Designing a nanobody against flagellar protein FlgN

The target is flagellar protein FlgN from Eubacteriales: MNQAHKALSSVYEQALAEARKLLQYAWDHYDEAACDDPERLTQILDGRDEIINTLAALDEQAALLQQGLSGNGQALPESLRALKGDVLKTLAAVKERDEAFAAVIRKSLEQLKSLTLKARDMKKLARFIGEVPQSGETIDYSR

The starting nanobody, numbered sequentially along its chain, is: QVQLVESGGGLVQPGRSLRLSCAASGYSISFSPLAWYRQAPGKQRELVASISLFGFTNYADSVKGRFTISRDNGKNTVYLQMNSLKPEDTAVYYCNVPRENYWGQGTQVTVSS

Modelled complex:
Amino acid sequence: MNQAHKALSSVYEQALAEARKLLQYAWDHYDEAACDDPERLTQILDGRDEIINTLAALDEQAALLQQGLSGNGQALPESLRALKGDVLKTLAAVKERDEAFAAVIRKSLEQLKSLTLKARDMKKLARFIGEVPQSGETIDYSR
Amino acid sequence: QVQLVESGGGLVQPGRSLRLSCAASGYSISFSPLAWYRQAPGKQRELVASISLFGFTNYADSVKGRFTISRDNGKNTVYLQMNSLKPEDTAVYYCNVPRENYWGQGTQVTVSS
């Protein structure tokens, strides 16, 4: 019990650090001017993906550790609940930054397609803007 | 006793939307990964959408861009928003807590002219 909670606490502390790193990354790098430079835009999204991959691995670790805490309705300690809350709050702030950046990318999409992007770059951009919800709009990737 | 109850299914025309809900009782969904599965007649049950602890989502290729999984921890409920429905989406839809192997009884979605 105590060791499982310590392991979870460590995973959530690492997740919070990575979530804060991602938020800072979005503040430092999500720049409207990057949409005039497909290579720069791709580099921004690659850097984002590295942090996201680390967060995804921590998510999987937390889920596995919590599976070992069987029993319906079992409450996590308040310190773990607070850590999880901070992770989710930080990721919600990242989502807001992602939504704003995706909107800028969508406005520039025709120009980006005409700049002779590699298929990989266009696939990465399409995946990112497709992952971020938008109010009532459908993204058209046709020419 | 844990209970997952799906609702919101029905008969709709192609191109229309439905929103499925899954209300959990006896179990808090706040700290669980969640999933929606579907099973068409004569087919194996397949994953439609999942959402992780930190909110990472995954979708079957056939529904990407049309379906959205979400949760409301305050209402202890998980949702599946299904837009641009196709006849191929016809199935019984189940919500699931993968790590605990909890399943609902399902809700029928039928997409037909």

All structures and outcomes here are computed rather than measured, so every statement about binding is a prediction.

1. What does S30→E, in the nanobody's CDR1, do to binding? The variant is expected to be a stronger binder than the starting design. Serine offers only a backbone hydrogen bond to target K84. Glutamate keeps that bond and also reaches target R81, lying against it and forming a salt bridge, while binder L53 gains contact with target K84. Pairing a longer, acidic side chain with this basic patch probably explains the gain. The variant becomes the template, the design on which further replacements are made.

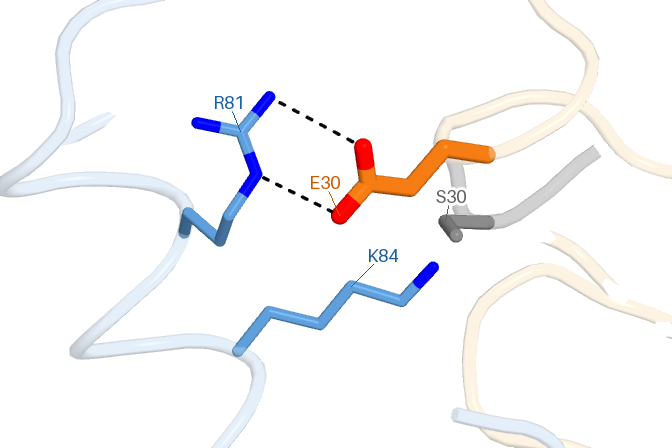
S30→E beside target R81 and K84, with the old side chain in gray, the new one in orange and target residues in blue. Throughout, dashed lines are the polar contacts of just the one model drawn; the description keeps to bonds found in a majority of the models.

2. How does the closely related amide fare, in E30→Q? It brings a large predicted loss. Glutamine has about the same reach as glutamate but cannot form a salt bridge with target R81, and the variant has no reliable modeled position on the target. This suggests that the charge matters and length alone is not enough. The template keeps E30.

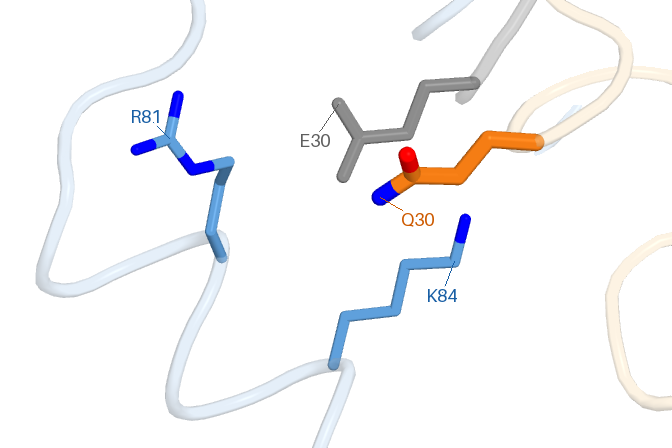
E30→Q with target R81 and K84.

3. What happens when L53→F puts an aromatic ring at this CDR2 position? The replacement is predicted to be strongly deleterious. Leucine rests against target Y12, A62 and K84, with a backbone hydrogen bond to D59. Phenylalanine extends to target A63 and Q66 and adds a backbone hydrogen bond to K84. In CDR1, however, binder F31 loses its backbone hydrogen bond to target Q66, and binder Y27 loses contact with target S70 and G71. The ring may fit only at the expense of the neighboring loop, and L53 stays.

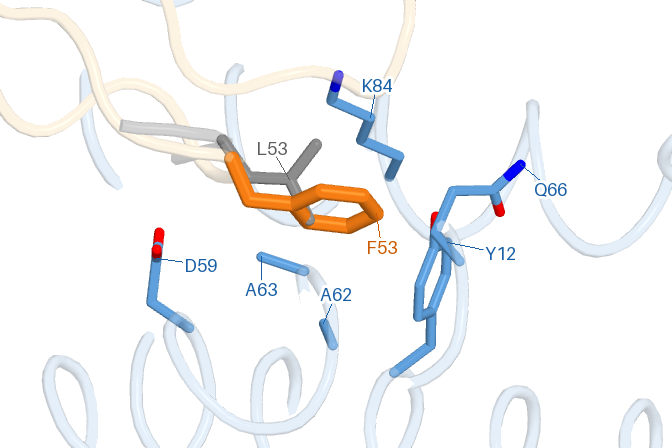
L53→F among target Y12, D59, A62, A63, Q66 and K84.

4. What about leucine's isomer, in L53→I? On this template, the variant is expected to be a much weaker binder. Isoleucine is similarly hydrophobic but branches closer to the backbone, which could alter the fit against target Y12, A62 and K84. No dependable complex emerges, so the cause remains uncertain. The template is unchanged.

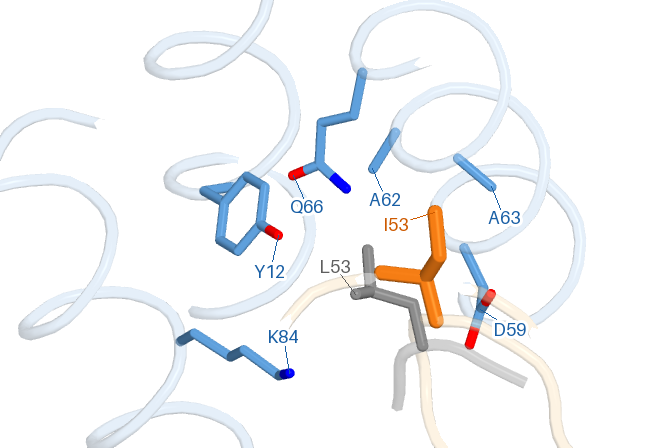
L53→I laid onto the template's pose, near target Y12, D59, A62 and K84.

5. Does a single added methyl group, G26→A in CDR1, make a difference? It does, with a large predicted loss. Glycine only grazes target G71, and the alanine variant cannot be placed with confidence, so contacts do not explain the result. One possibility is that the loop needs a backbone shape that glycine adopts more easily than other residues. G26 is retained.

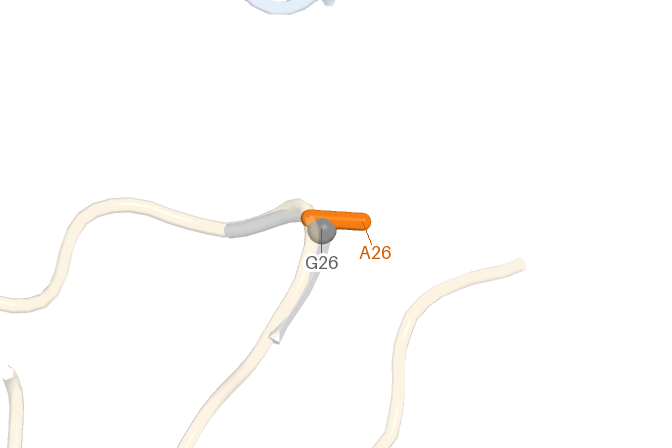
G26→A, with no target residue close enough to be drawn.

6. What follows from removing a CDR3 side chain with E100→G? This is predicted to be deleterious. Glutamate lies against target Q67 and forms a hydrogen bond to the backbone of target G68, whereas glycine keeps only a glancing contact with Q67. The side chain seems to help hold CDR3 against this target loop, and the template keeps it.

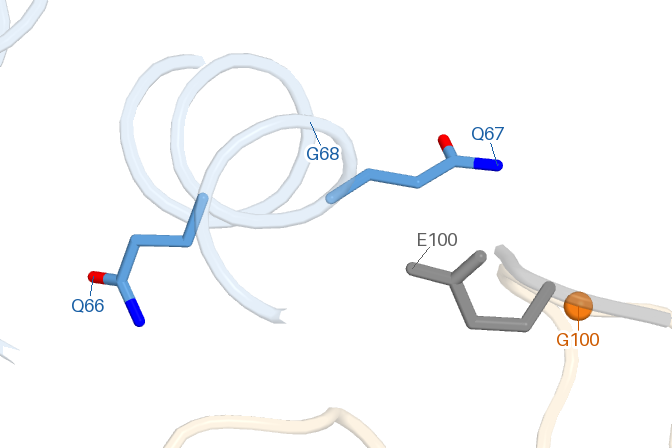
E100→G next to target Q66, Q67 and G68.

7. How does the opposite exchange, G55→E in CDR2, turn out? A much weaker binder is expected. Glycine just brushes target D59 and S142, and with glutamate there is no convincing bound arrangement. The new side chain might crowd the interface, repel the acidic target D59 or strain the loop, though these causes cannot be told apart. G55 remains.

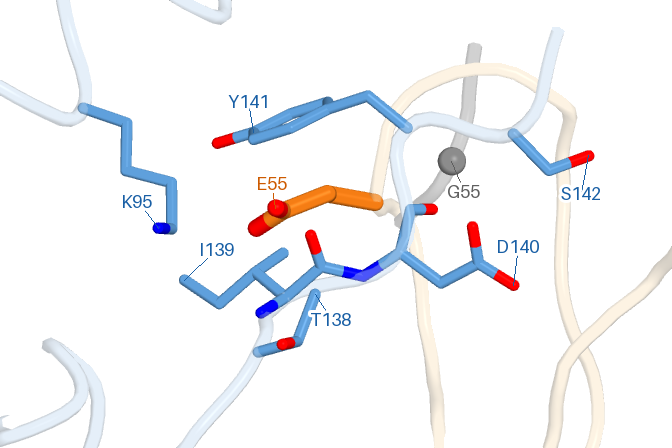
G55→E laid onto the template's pose, near target K95, T138, D140, Y141 and S142.

8. What does an acid do one position earlier in CDR2, as F54→E? The predicted loss is large. Phenylalanine nestles against target Y12, A15, D59 and V87, a mostly nonpolar site, and makes a backbone hydrogen bond to D59. The glutamate variant yields no trustworthy complex. Burying a charge there, next to another acid, would probably be costly, as would giving up the ring's surface. The template keeps F54.

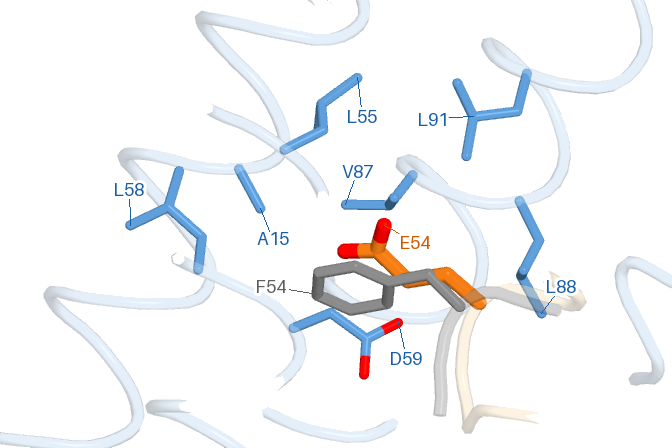
F54→E laid onto the template's pose, among target A15, L55, L58, D59 and V87.

9. What is the effect of an aromatic residue in CDR1, through E30→Y? It is predicted to be strongly deleterious. Tyrosine cannot reproduce glutamate's salt bridge with target R81, and how the variant would sit on the target is unresolved. As with glutamine, the missing negative charge is a likely cause, and E30 stays.

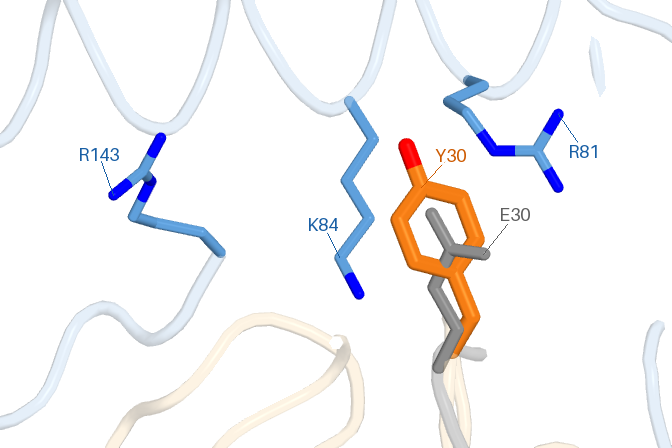
E30→Y laid onto the template's pose, with target R81, K84 and R143.

10. How does a smaller hydrophobic residue compare, in F54→L? The variant is expected to be a much weaker binder. Leucine preserves the backbone hydrogen bond to target D59 and still touches D59 and V87, but it no longer reaches target Y12 or A15. Elsewhere, binder Y27 parts from target G71, and binder E100 no longer rests on target Q67. Hydrophobicity alone appears insufficient at a site that the phenyl ring fills more completely. F54 is retained.

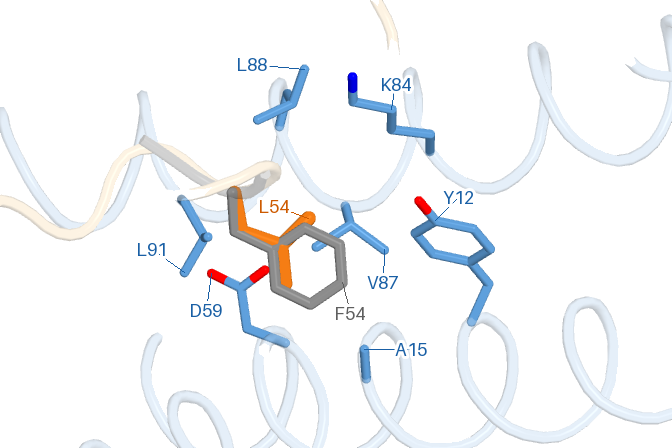
F54→L among target Y12, A15, D59 and V87.

11. What comes of a ring bearing a hydroxyl, in L53→Y? The result is a large predicted loss. Leucine's contacts with target Y12, A62 and K84 give way to a complex too uncertain to interpret. Taken with the phenylalanine result, this suggests that an aromatic ring is too bulky for position 53. The template is unchanged.

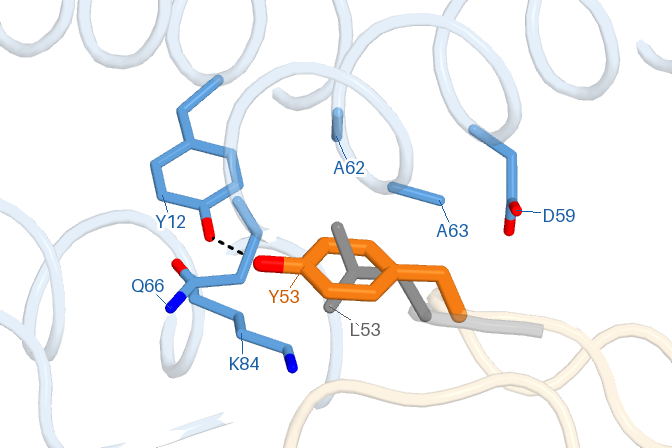
L53→Y with target Y12, D59, A62, A63, Q66 and K84.

12. How does another acid in CDR1, S28→D, affect the design? It is predicted to be beneficial. Serine only skims target S70, whereas aspartate makes a backbone hydrogen bond to that loop residue. Binder F56 also gains contact with target Y141. Since the new bond involves the backbone, aspartate may act by settling the shape of CDR1, and its charge may also suit nearby target R81. This variant, carrying D28 and E30, becomes the template.

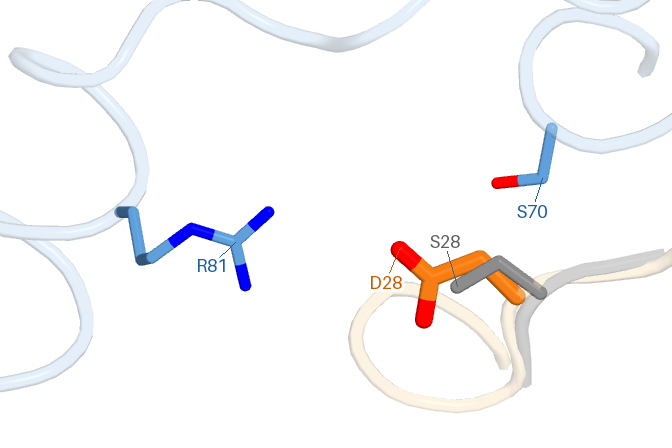
S28→D beside target S70 and R81.

13. Does adding an acid to CDR3, with N101→D, change anything? The replacement is predicted to be neutral. Neither asparagine nor aspartate keeps a lasting contact with the target, so the new charge has no evident partner. Binder R99 picks up contact with target L64 without a clear benefit, and the replacement is not carried forward.

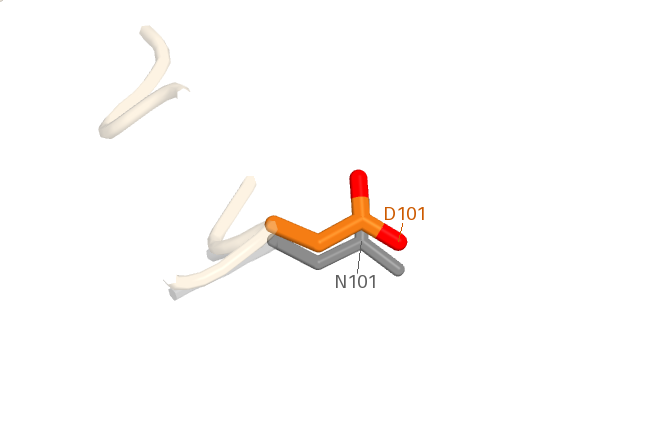
N101→D, with no target residue close enough to be drawn.

14. What does L53→F do now that the template carries D28? It again brings a large predicted loss. In this template, leucine touches target A62 and A63 and makes its backbone hydrogen bond to D59. Phenylalanine keeps these and adds target Y12, Q66 and K84. Yet binder F31 once more loses its backbone hydrogen bond to target Q66, and binder F56 separates from target Y141. The repeated loss of the F31 bond suggests that a residue can gain contacts of its own while disturbing more valuable ones. L53 stays.

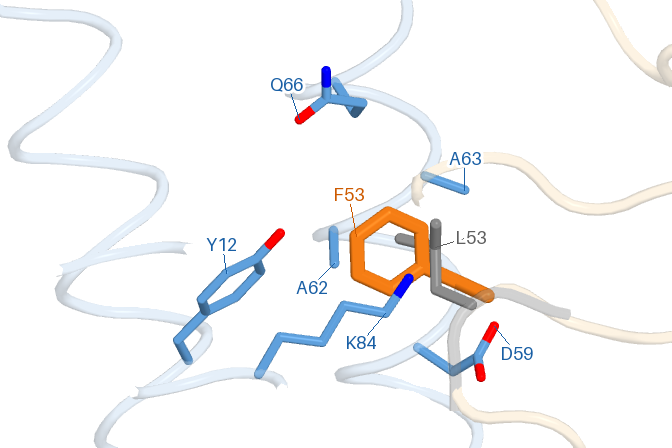
L53→F among target Y12, D59, A62, A63, Q66 and K84.

15. How much does one hydroxyl matter, in F54→Y? A great deal, as the variant is expected to be a much weaker binder. Phenylalanine here sits among target Y12, A15, L58, D59 and V87, while the tyrosine variant finds no well-defined placement. This largely nonpolar site may lack either room or a hydrogen-bonding partner for the hydroxyl. The template keeps F54.

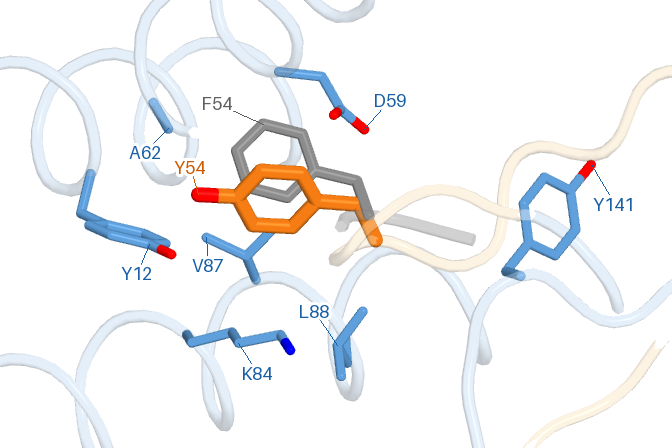
F54→Y laid onto the template's pose, near target Y12, D59, A62, K84, V87 and L88.

16. And how does L53→I fare alongside D28? This time it is predicted to be neutral. Isoleucine keeps leucine's backbone hydrogen bond to target D59 and its contacts with A62 and A63, and also touches K84. Binder R99 gains target L64, while binder F54 loses target L58 and binder F56 loses target Y141, changes that may roughly cancel. The contrast with trial 4 shows that a replacement's predicted effect can depend on the rest of the sequence. The template retains leucine.

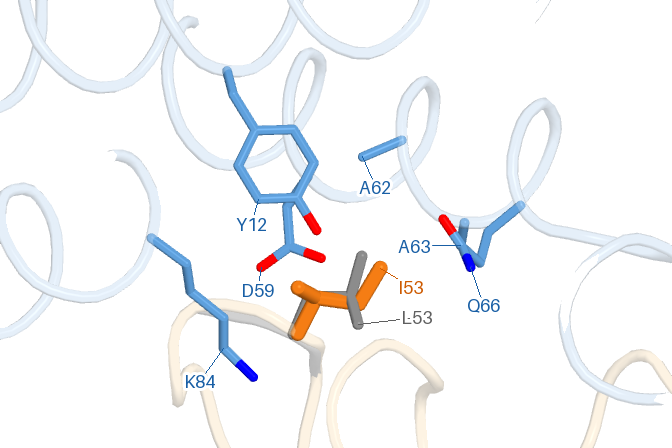
L53→I with target Y12, D59, A62, A63, Q66 and K84.

17. What happens when I51→A shortens a side chain at the start of CDR2? Predicted binding is about the same. Isoleucine leans on target D140, and alanine has no persistent target contact. A hydrocarbon touching a charged loop residue probably contributes little, so its loss is easily absorbed. The template keeps I51.

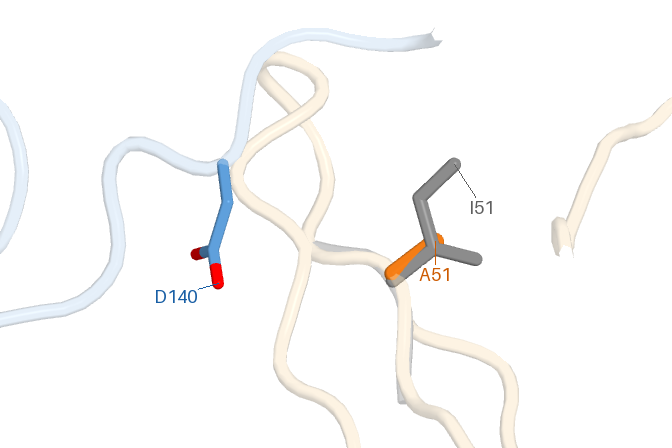
I51→A beside target D140.

18. What does E30→Y do with D28 in place? The variant is expected to be a weaker binder. Glutamate's salt bridge with target R81 and backbone hydrogen bond to K84 disappear, and the nanobody is modeled in a different pose. Tyrosine now lies against target K95, D98, V132 and P133, with a hydrogen bond to D98. These contacts apparently do not compensate, which supports the idea that E30 helps anchor the original orientation. The replacement is not kept.

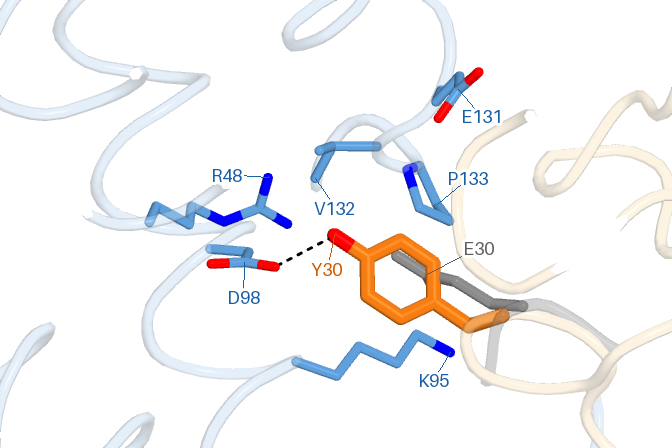
E30→Y with the old binder laid onto the new pose, near target K95, D98, V132 and P133.

The best design overall carries S28→D/S30→E and is expected to be a much stronger binder than the starting nanobody: QVQLVESGGGLVQPGRSLRLSCAASGYDIEFSPLAWYRQAPGKQRELVASISLFGFTNYADSVKGRFTISRDNGKNTVYLQMNSLKPEDTAVYYCNVPRENYWGQGTQVTVSS

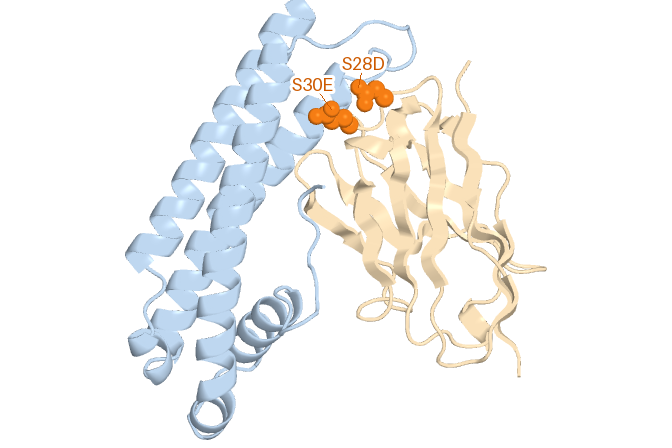
The whole final complex, with the target in pale blue, the binder in pale orange and the side chains of S28→D/S30→E as orange spheres.

The predictions favor an acidic CDR1 together with a closely fitted, hydrophobic CDR2. In CDR1, they favor glutamate at position 30 to pair with target R81, and aspartate at 28, with its backbone hydrogen bond to target S70. In CDR2, they favor phenylalanine at 54 to fill the site formed by target Y12, A15, L58 and V87. Position 53 suits a medium aliphatic side chain against target A62 and A63, with leucine the safer choice and isoleucine matching it only on the template with D28. In CDR3, glutamate at 100, bonded to the backbone of target G68, is preferred to glycine.

Other parts of the confidently modeled final interface are untested, so their preferences are less certain. Binder F31 lies among target Y12, Q66, L76, R81 and K84, and binder F56 covers target I52, L55, A56, D59 and Y141. Binder S52 joins L53 and F54 in hydrogen bonding to target D59, and binder R99 forms a salt bridge with target E60.

The predictions tolerate alanine at binder position 51 and aspartate at 101, without a gain. They argue against removing the charge at 30, placing an aromatic ring at 53, making 54 smaller or more polar, and replacing G26 with alanine or G55 with glutamate.